# Mutating a minibinder against a DUF4440 protein

Our target is a DUF4440 domain-containing protein from Flavobacteriales.

Target sequence: MKKLIVLLCLICFCNTYAQSNEEDDIKAINKVLKKQRIAWSNNNLEEFMEGYWKSDSLKFYGSNGVTYGWDNTLERYQKAYPTKNHTGKLSFRINDVTKISEGAYYVLGEYHIKREVGNADGIFMIILKKINGEWKIIADTST

Starting binder: MSERQEAYEAAAQGLRNAADVIEESGGDPSPEQEAQILEHLRQASENLQLYDQYRRVQRREARQQ

In silico complex, binder last:
């Protein structure tokens, strides 16, 4: 009887802890995306890039093929969005935030850029990992 | 299942497959694992573009109703 009660309590505690941890993870991931949105809308591509894993192993797969690494990805953004009129005002619609494994999630969302030089929109899918206590995008595929 | 939903799920599955290889590598993929990650991301991107195409058509049709 006592051994069964202890086991049931452990199962309940683990489930409650796992649920709370996932809710905290999703909140932290949404804060990363919010910080990126604000930085982009302020024409601060370096701050926007702080959401990405600062590593040569970062994979950015856009419509024009793959770019490897944090520095090359920043350069790709700077070339595509050279002025504040090109970055414009970014907004997101987050469609799905899903746990892959402990410390790893994917996000599916829509992006919208409002700007006088012509609006843009598309879909993004990103993989985030928790690295040194912070959520970082390690792979990005976007249209 | 609709073609739009199929494209969404194929894109999400491609993304999950890439993430699995990254996790198995411990963040330090071999050249073979790197090729697997890239292929999974290519497939995810292809299906994501198809999903986006269907989403845009649906929006046009809804506006005509």
């Amino acid at each position: 009887m006592k051994k069964l009660i202890v086991l049931l309590c452990l199962i309940c505690f683990c489930n409650t802890y796992a649920q709370s941890n996932e809710e905290d993870d999703i909140k932290a991931i949404n804060k990363v995306l919010k910080k990126q949105r604000i930085a982009w809308s302020n024409n601060n591509l370096e701050e926007f890039m702080e959401g990405y894993w600062k590593s040569d192993s970062l994979k950015f797969y856009g419509s024009n093929g793959v770019t490897y690494g944090w520095d090359n990805t920043l350069e790709r953004y700077q070339k595509a969005y050279p002025t504040k009129n090109h970055t414009g005002k970014l907004s997101f619609r987050i469609n799905d935030v899903t746990k892959i494994s402990e410390g790893a999630y994917y996000v599916l969302g829509e992006y919208h850029i409002k700007r006088e030089v012509g609006n843009a929109d598309g879909i993004f899918m990103i993989i985030l990992k928790k690295i040194n206590g912070e959520w970082k995008i390690i792979a990005d595929t976007s249209t | 299942m609709s073609e739009r939903q199929e494209a969404y799920e194929a894109a999400a599955q491609g993304l999950r497959n890439a993430a699995d290889v990254i996790e198995e590598s411990g963040g330090d993929p071999s050249p073979e694992q790197e090729a697997q990650i890239l292929e999974h991301l290519r497939q995810a991107s292809e299906n994501l573009q198809l999903y986006d195409q269907y989403r845009r058509v649906q929006r046009r049709e809804a506006r005509q109703q």

Every structure and outcome we discuss comes from computation, so the verdicts reflect predicted interfaces rather than measured affinities.

## L41V

We begin with L41V, and the modelled interaction gets weaker. In the binder's second helix, L41 rests against target K59 and A139, whereas valine meets target Y61 instead. The salt bridge from binder E34 to target K59 also goes, so leucine's reach may support this patch. The starting design remains our reference, the best so far, on which each candidate is built.

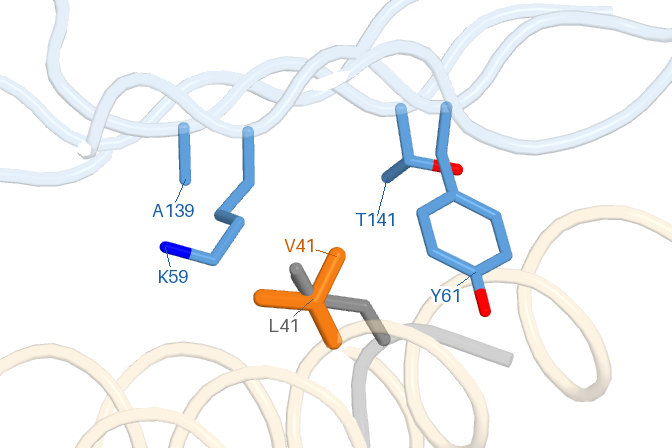
L41V near target K59, Y61 and A139, with the old side chain gray, the new one orange and target residues blue. Only one of the repeated predictions is pictured each time, with dashes for its possible hydrogen bonds; some don't hold up in repeat predictions, and the text doesn't count them.

## R16L/L48M/R55D

This candidate is predicted to be harmful. Methionine keeps the contacts of binder position 48, but R16L removes a hydrogen bond to target Y106, and R55D gives up salt bridges to target E110 and D121. An acid facing acids is a plausible culprit, though we cannot separate the mutations.

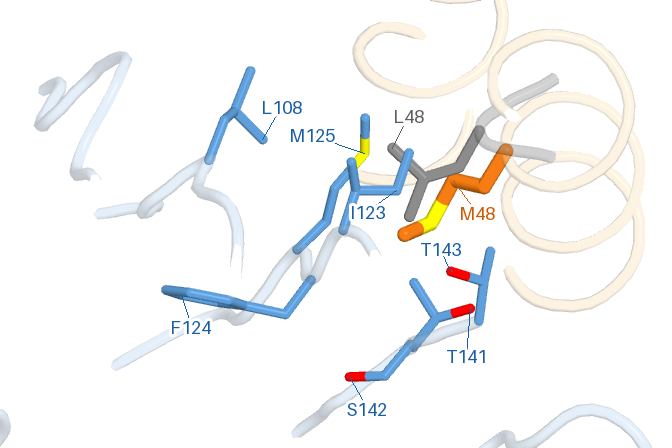
L48M among target I123, F124, M125 and T141.

## R42F

With R42F, the modelled interaction weakens. Arginine and phenylalanine both lie against target Y61, so the local contact explains little. Farther away, binder A19 and I22 lose touch with target I127 and I138.

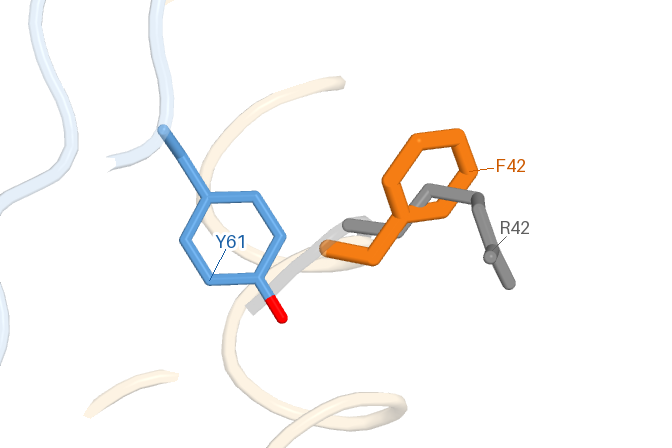
R42F beside target Y61.

## A19I/L38W/R42W

Together, these mutations are predicted to be very harmful. In the reference, binder A19 meets target I100 and I127, while binder L38 and R42 cover target V66, Y68 and Y61. The candidate cannot be placed reliably, so crowding by the tryptophans is only a guess.

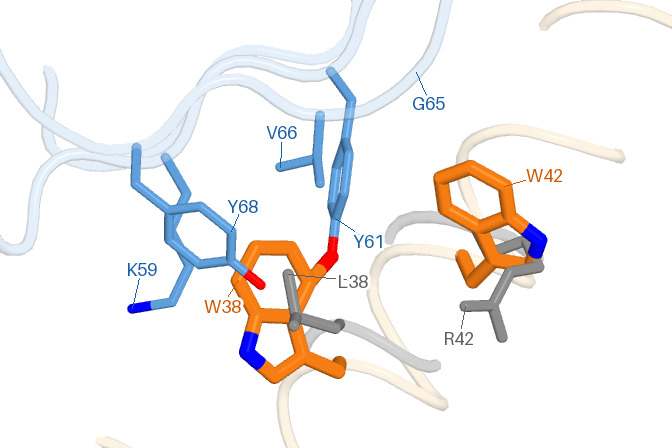
L38W and R42W near target Y61, V66 and Y68.

## A12L/E34K/R55F

Here the modelled interaction gets far weaker, with no trustworthy arrangement to inspect. Binder A12 only grazes the target in the reference, but E34 pairs with target K59, and R55 with target E110 and D121. Reversing one charge and removing the other probably sacrifices those attractions.

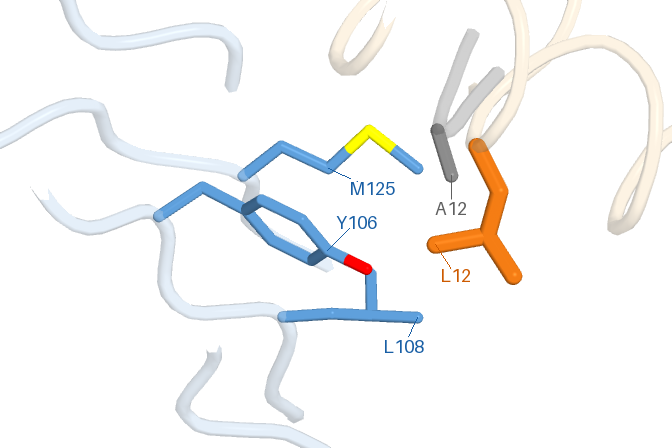
A12L near target Y106, L108 and M125.

## A11I/A19I

Enlarging these first-helix alanines is predicted to be harmful. The added bulk buys little: binder position 11 now only brushes target M125, and position 19 keeps target I100 but loses I127. Binder R16 also lets go of target Y106.

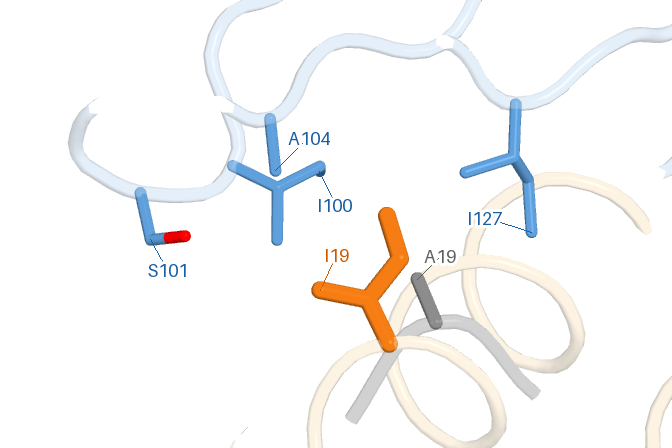
A19I near target I100, A104 and I127.

## D52V

D52V makes the modelled interaction weaker. Valine still touches target I123 but cannot replace aspartate's hydrogen bond to target T143. Binder S45 and R56 lose hydrogen bonds too, suggesting that the aspartate steadies a polar network.

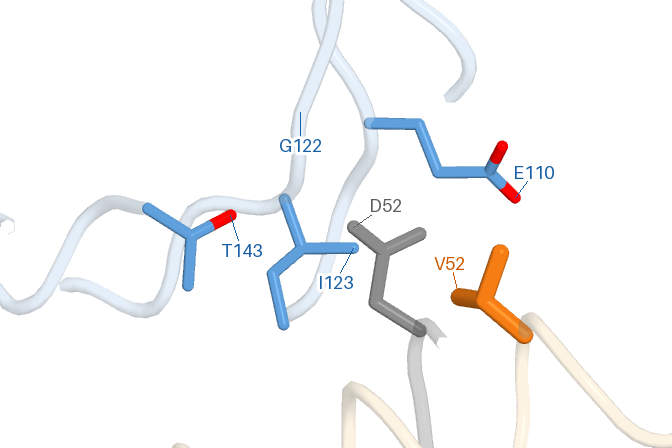
D52V beside target I123 and T143.

## A19M/D52V

Now pair that valine with A19M, and the result is predicted to be harmful. Methionine extends binder position 19 from target I100 and I127 to K129 and I138. However, the binder shifts, losing its hydrogen bond to target T143 and its salt bridge to target K59. We cannot judge methionine alone.

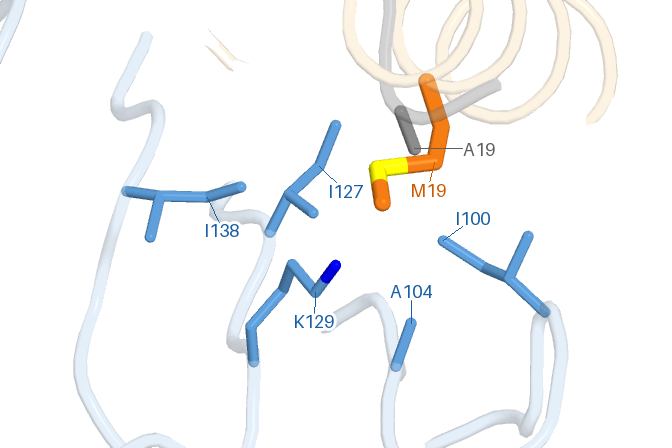
A19M among target I100, I127, K129 and I138.

## L38Q/L41F/L48W

When these second-helix leucines are replaced, the modelled interaction weakens. Binder Q38 trades target Y68 for Y61, F41 leaves target K59, and W48 moves from target T141 and T143 toward N95, L108 and G109. The binder shifts and loses some first-helix contacts, perhaps to accommodate the larger rings.

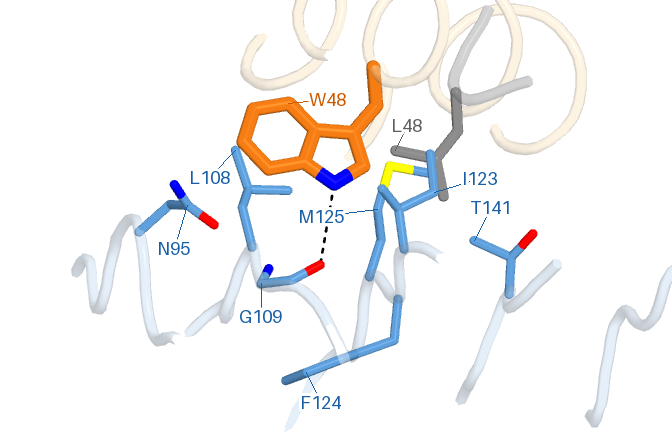
L48W among target N95, L108, G109 and M125.

## A11W/R42Y

This pair is predicted to be very harmful. In the reference, binder A11 touches target M125 and binder R42 touches target Y61. Tryptophan may not fit the alanine's space, but no dependable complex emerges to tell us. Our reference is still the starting design.

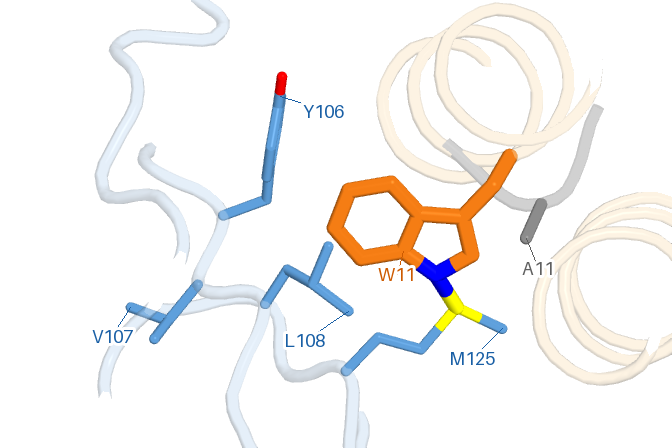
A11W near target Y106, L108 and M125.

## L15Y

With L15Y, the modelled interaction gets stronger. This first-helix leucine offers only nonpolar contact, to target Y106, M125 and I127. Tyrosine keeps target M125 and I127, adds I126 and T141, and hydrogen-bonds to the backbones of M125 and T141 and the T141 side chain. A ring with a polar tip apparently suits a greasy surface with backbone groups within reach. We carry L15Y forward.

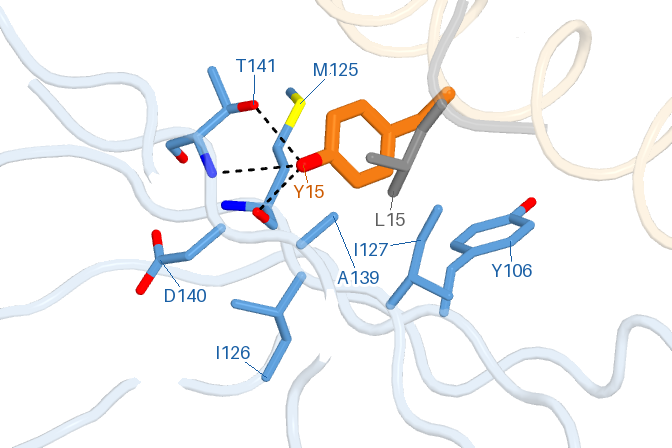
L15Y among target M125, I126, I127 and T141.

## Q49L

Q49L is predicted to be very harmful. In our new reference, binder Q49 touches target S63 and hydrogen-bonds to the backbone of target S142. Leucine's side chain cannot make that bond and settles against target T143. The lost amide probably matters, although first-helix contacts also rearrange.

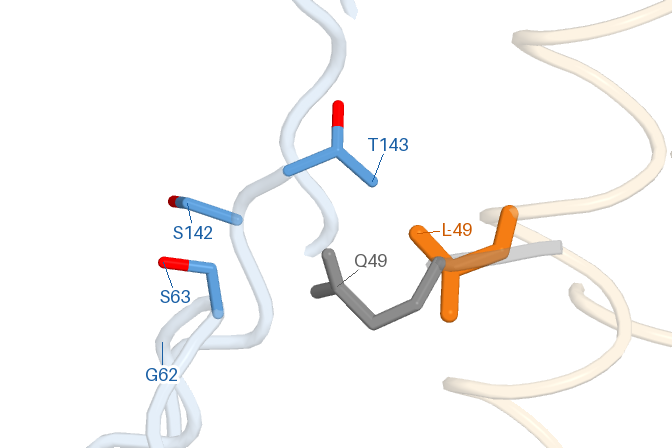
Q49L near target S63, S142 and T143.

## A19Y

Next comes A19Y, which is predicted to be helpful. Alanine touches target I100 and Y106, while tyrosine spans target I100, A104, I127 and I138. The binder shifts, and its Y8 regains a hydrogen bond to target D96. Better coverage of the hydrophobic patch plausibly explains the gain, and A19Y joins the reference.

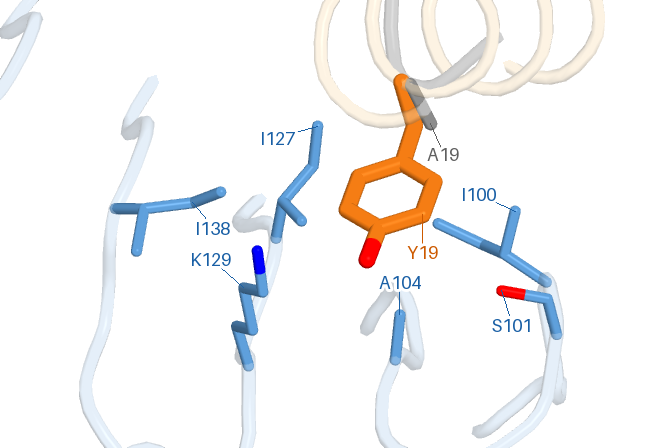
A19Y near target I100, A104, I127 and I138, with the old binder laid onto the new pose.

## E23M

The modelled interaction gets weaker with E23M. Glutamate only skims target S101, and methionine only skims target K129. Binder Y8 loses contact with target M125, but these small differences offer no clear explanation.

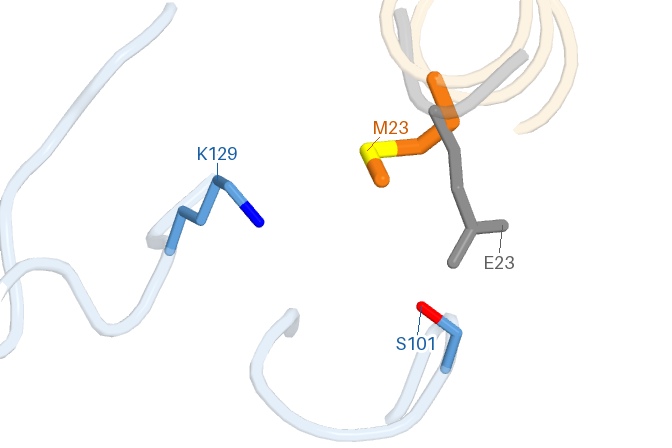
E23M near target S101 and K129.

## R63A

R63A is predicted to be harmless, leaving things about the same. Near the binder's C-terminus, neither side chain engages the target steadily. We keep the reference, with its arginine.

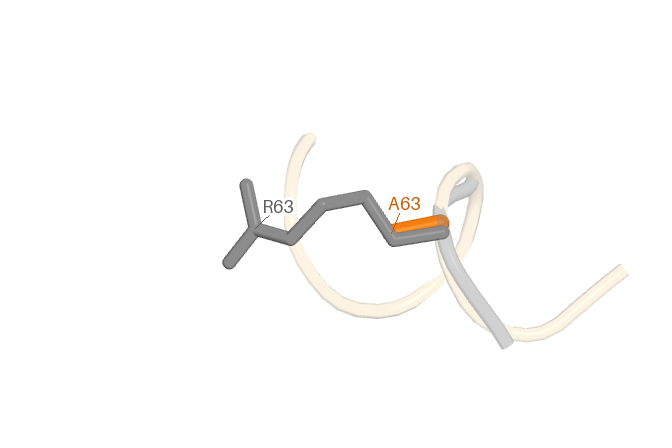
R63A, with no target residue close enough to draw.

## E3R/E34D/L38V

This combination strengthens the modelled interaction. Binder D34 preserves the salt bridge to target K59, and V38 sits against target Y61, V66 and Y68, where leucine meets K59, Y61 and Y68. Binder position 3 has no steady contact either way, while binder Y19 gains a hydrogen bond to target K129. Shorter side chains may fit better, but no single mutation can take the credit. All three go forward.

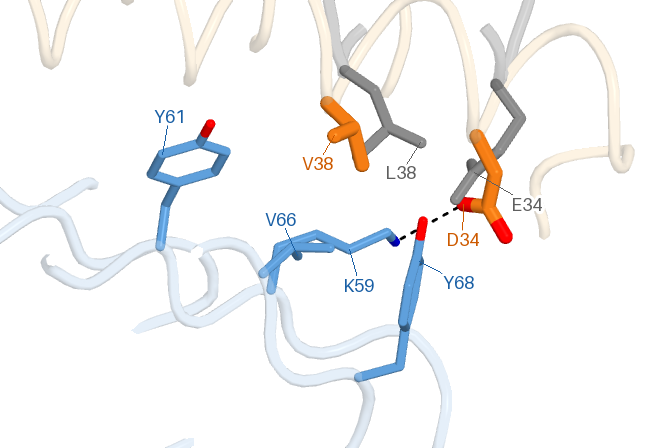
L38V and E34D near target K59, Y61, V66 and Y68.

## L48N/Y51W/R56K

For this candidate, the modelled interaction gets much weaker. Binder N48 puts a polar group against nonpolar target I123 and M125 and loses target T141. Binder W51 adds target N95, but K56 gives up arginine's salt bridge and backbone hydrogen bond to target D121. Either loss could contribute.

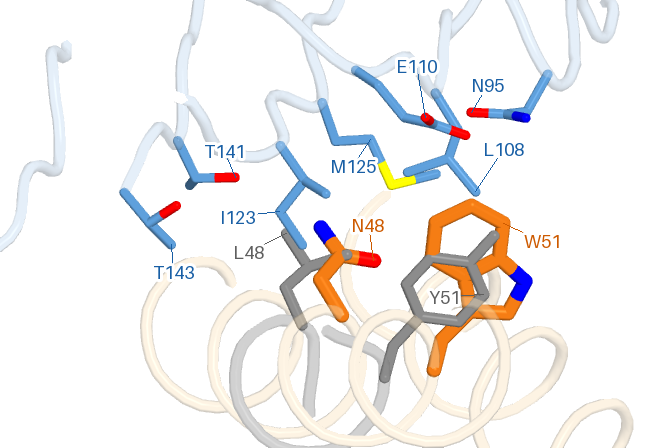
L48N and Y51W near target N95, I123, M125 and T141.

## G14A/V57E

These mutations are predicted to be helpful, and both enter the reference. Neither binder position contacts the target steadily, before or after, so contacts do not explain the gain. Alanine and glutamate generally favor helices more than glycine and valine do, which might stabilize the binder.

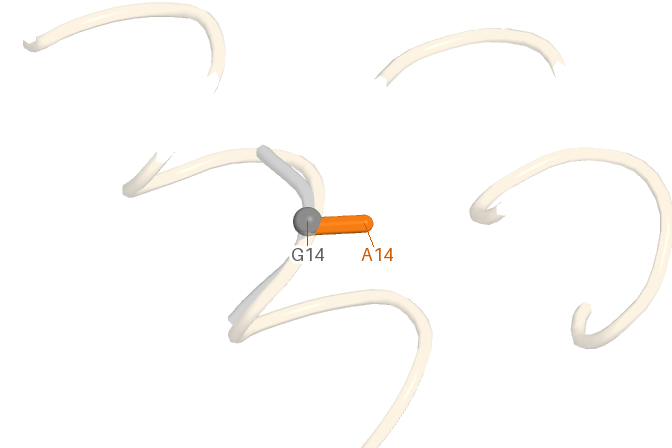
G14A, with no target residue near enough to show.

## L48Y

With L48Y, the modelled interaction becomes far weaker. Leucine lies against target M125 and T141. Tyrosine leaves target T141 and hydrogen-bonds to target N95 and the G109 backbone, while binder D52 loses its bond to target T143. The new bonds apparently cannot repay a disturbed fit, so leucine stays.

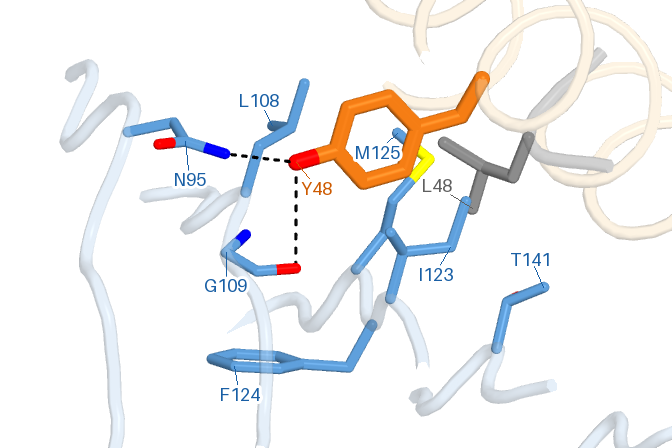
L48Y among target N95, G109, M125 and T141.

## What this target wants

Our best design carries E3R/G14A/L15Y/A19Y/E34D/L38V/V57E. Its interface is confidently predicted, and its modelled interaction is far stronger than at the start.

Final binder: MSRRQEAYEAAAQAYRNAYDVIEESGGDPSPEQDAQIVEHLRQASENLQLYDQYRREQRREARQQ

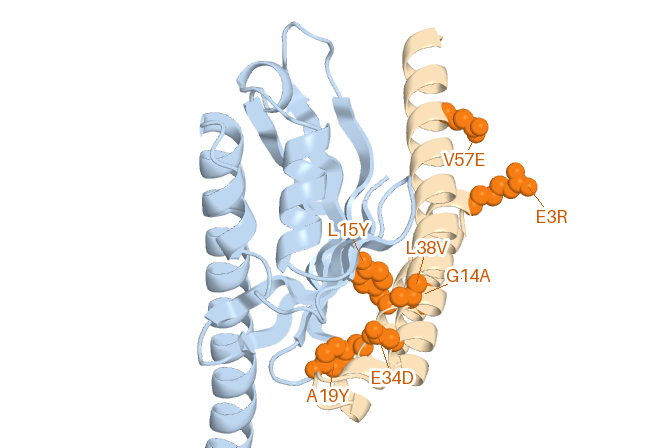
The final complex, with the target pale blue, the binder pale orange and mutated side chains as orange spheres.

So what do we take away? On the binder's first helix, the predictions favor tyrosines at 15 and 19, each supported by a single mutation. The former reaches the backbone of target M125 and T141, and the latter covers the hydrophobic patch around target I100 and I127. Binder Y8 and R16 add hydrogen bonds to target D96 and Y106.

On the second helix, they favor aliphatic side chains at 38, 41 and 48, flanked by polar partners: an acid at 34 for target K59, aspartate at 52 for target T143, and arginines at 55 and 56 for the acidic patch of target E110 and D121. Some of these preferences rest on combined mutations.

The predictions argue against shortening binder L41, putting a large ring at 48, or making binder E23, R42, Q49 or D52 hydrophobic. They favor added bulk where it extends the interface while leaving the second helix's polar contacts intact.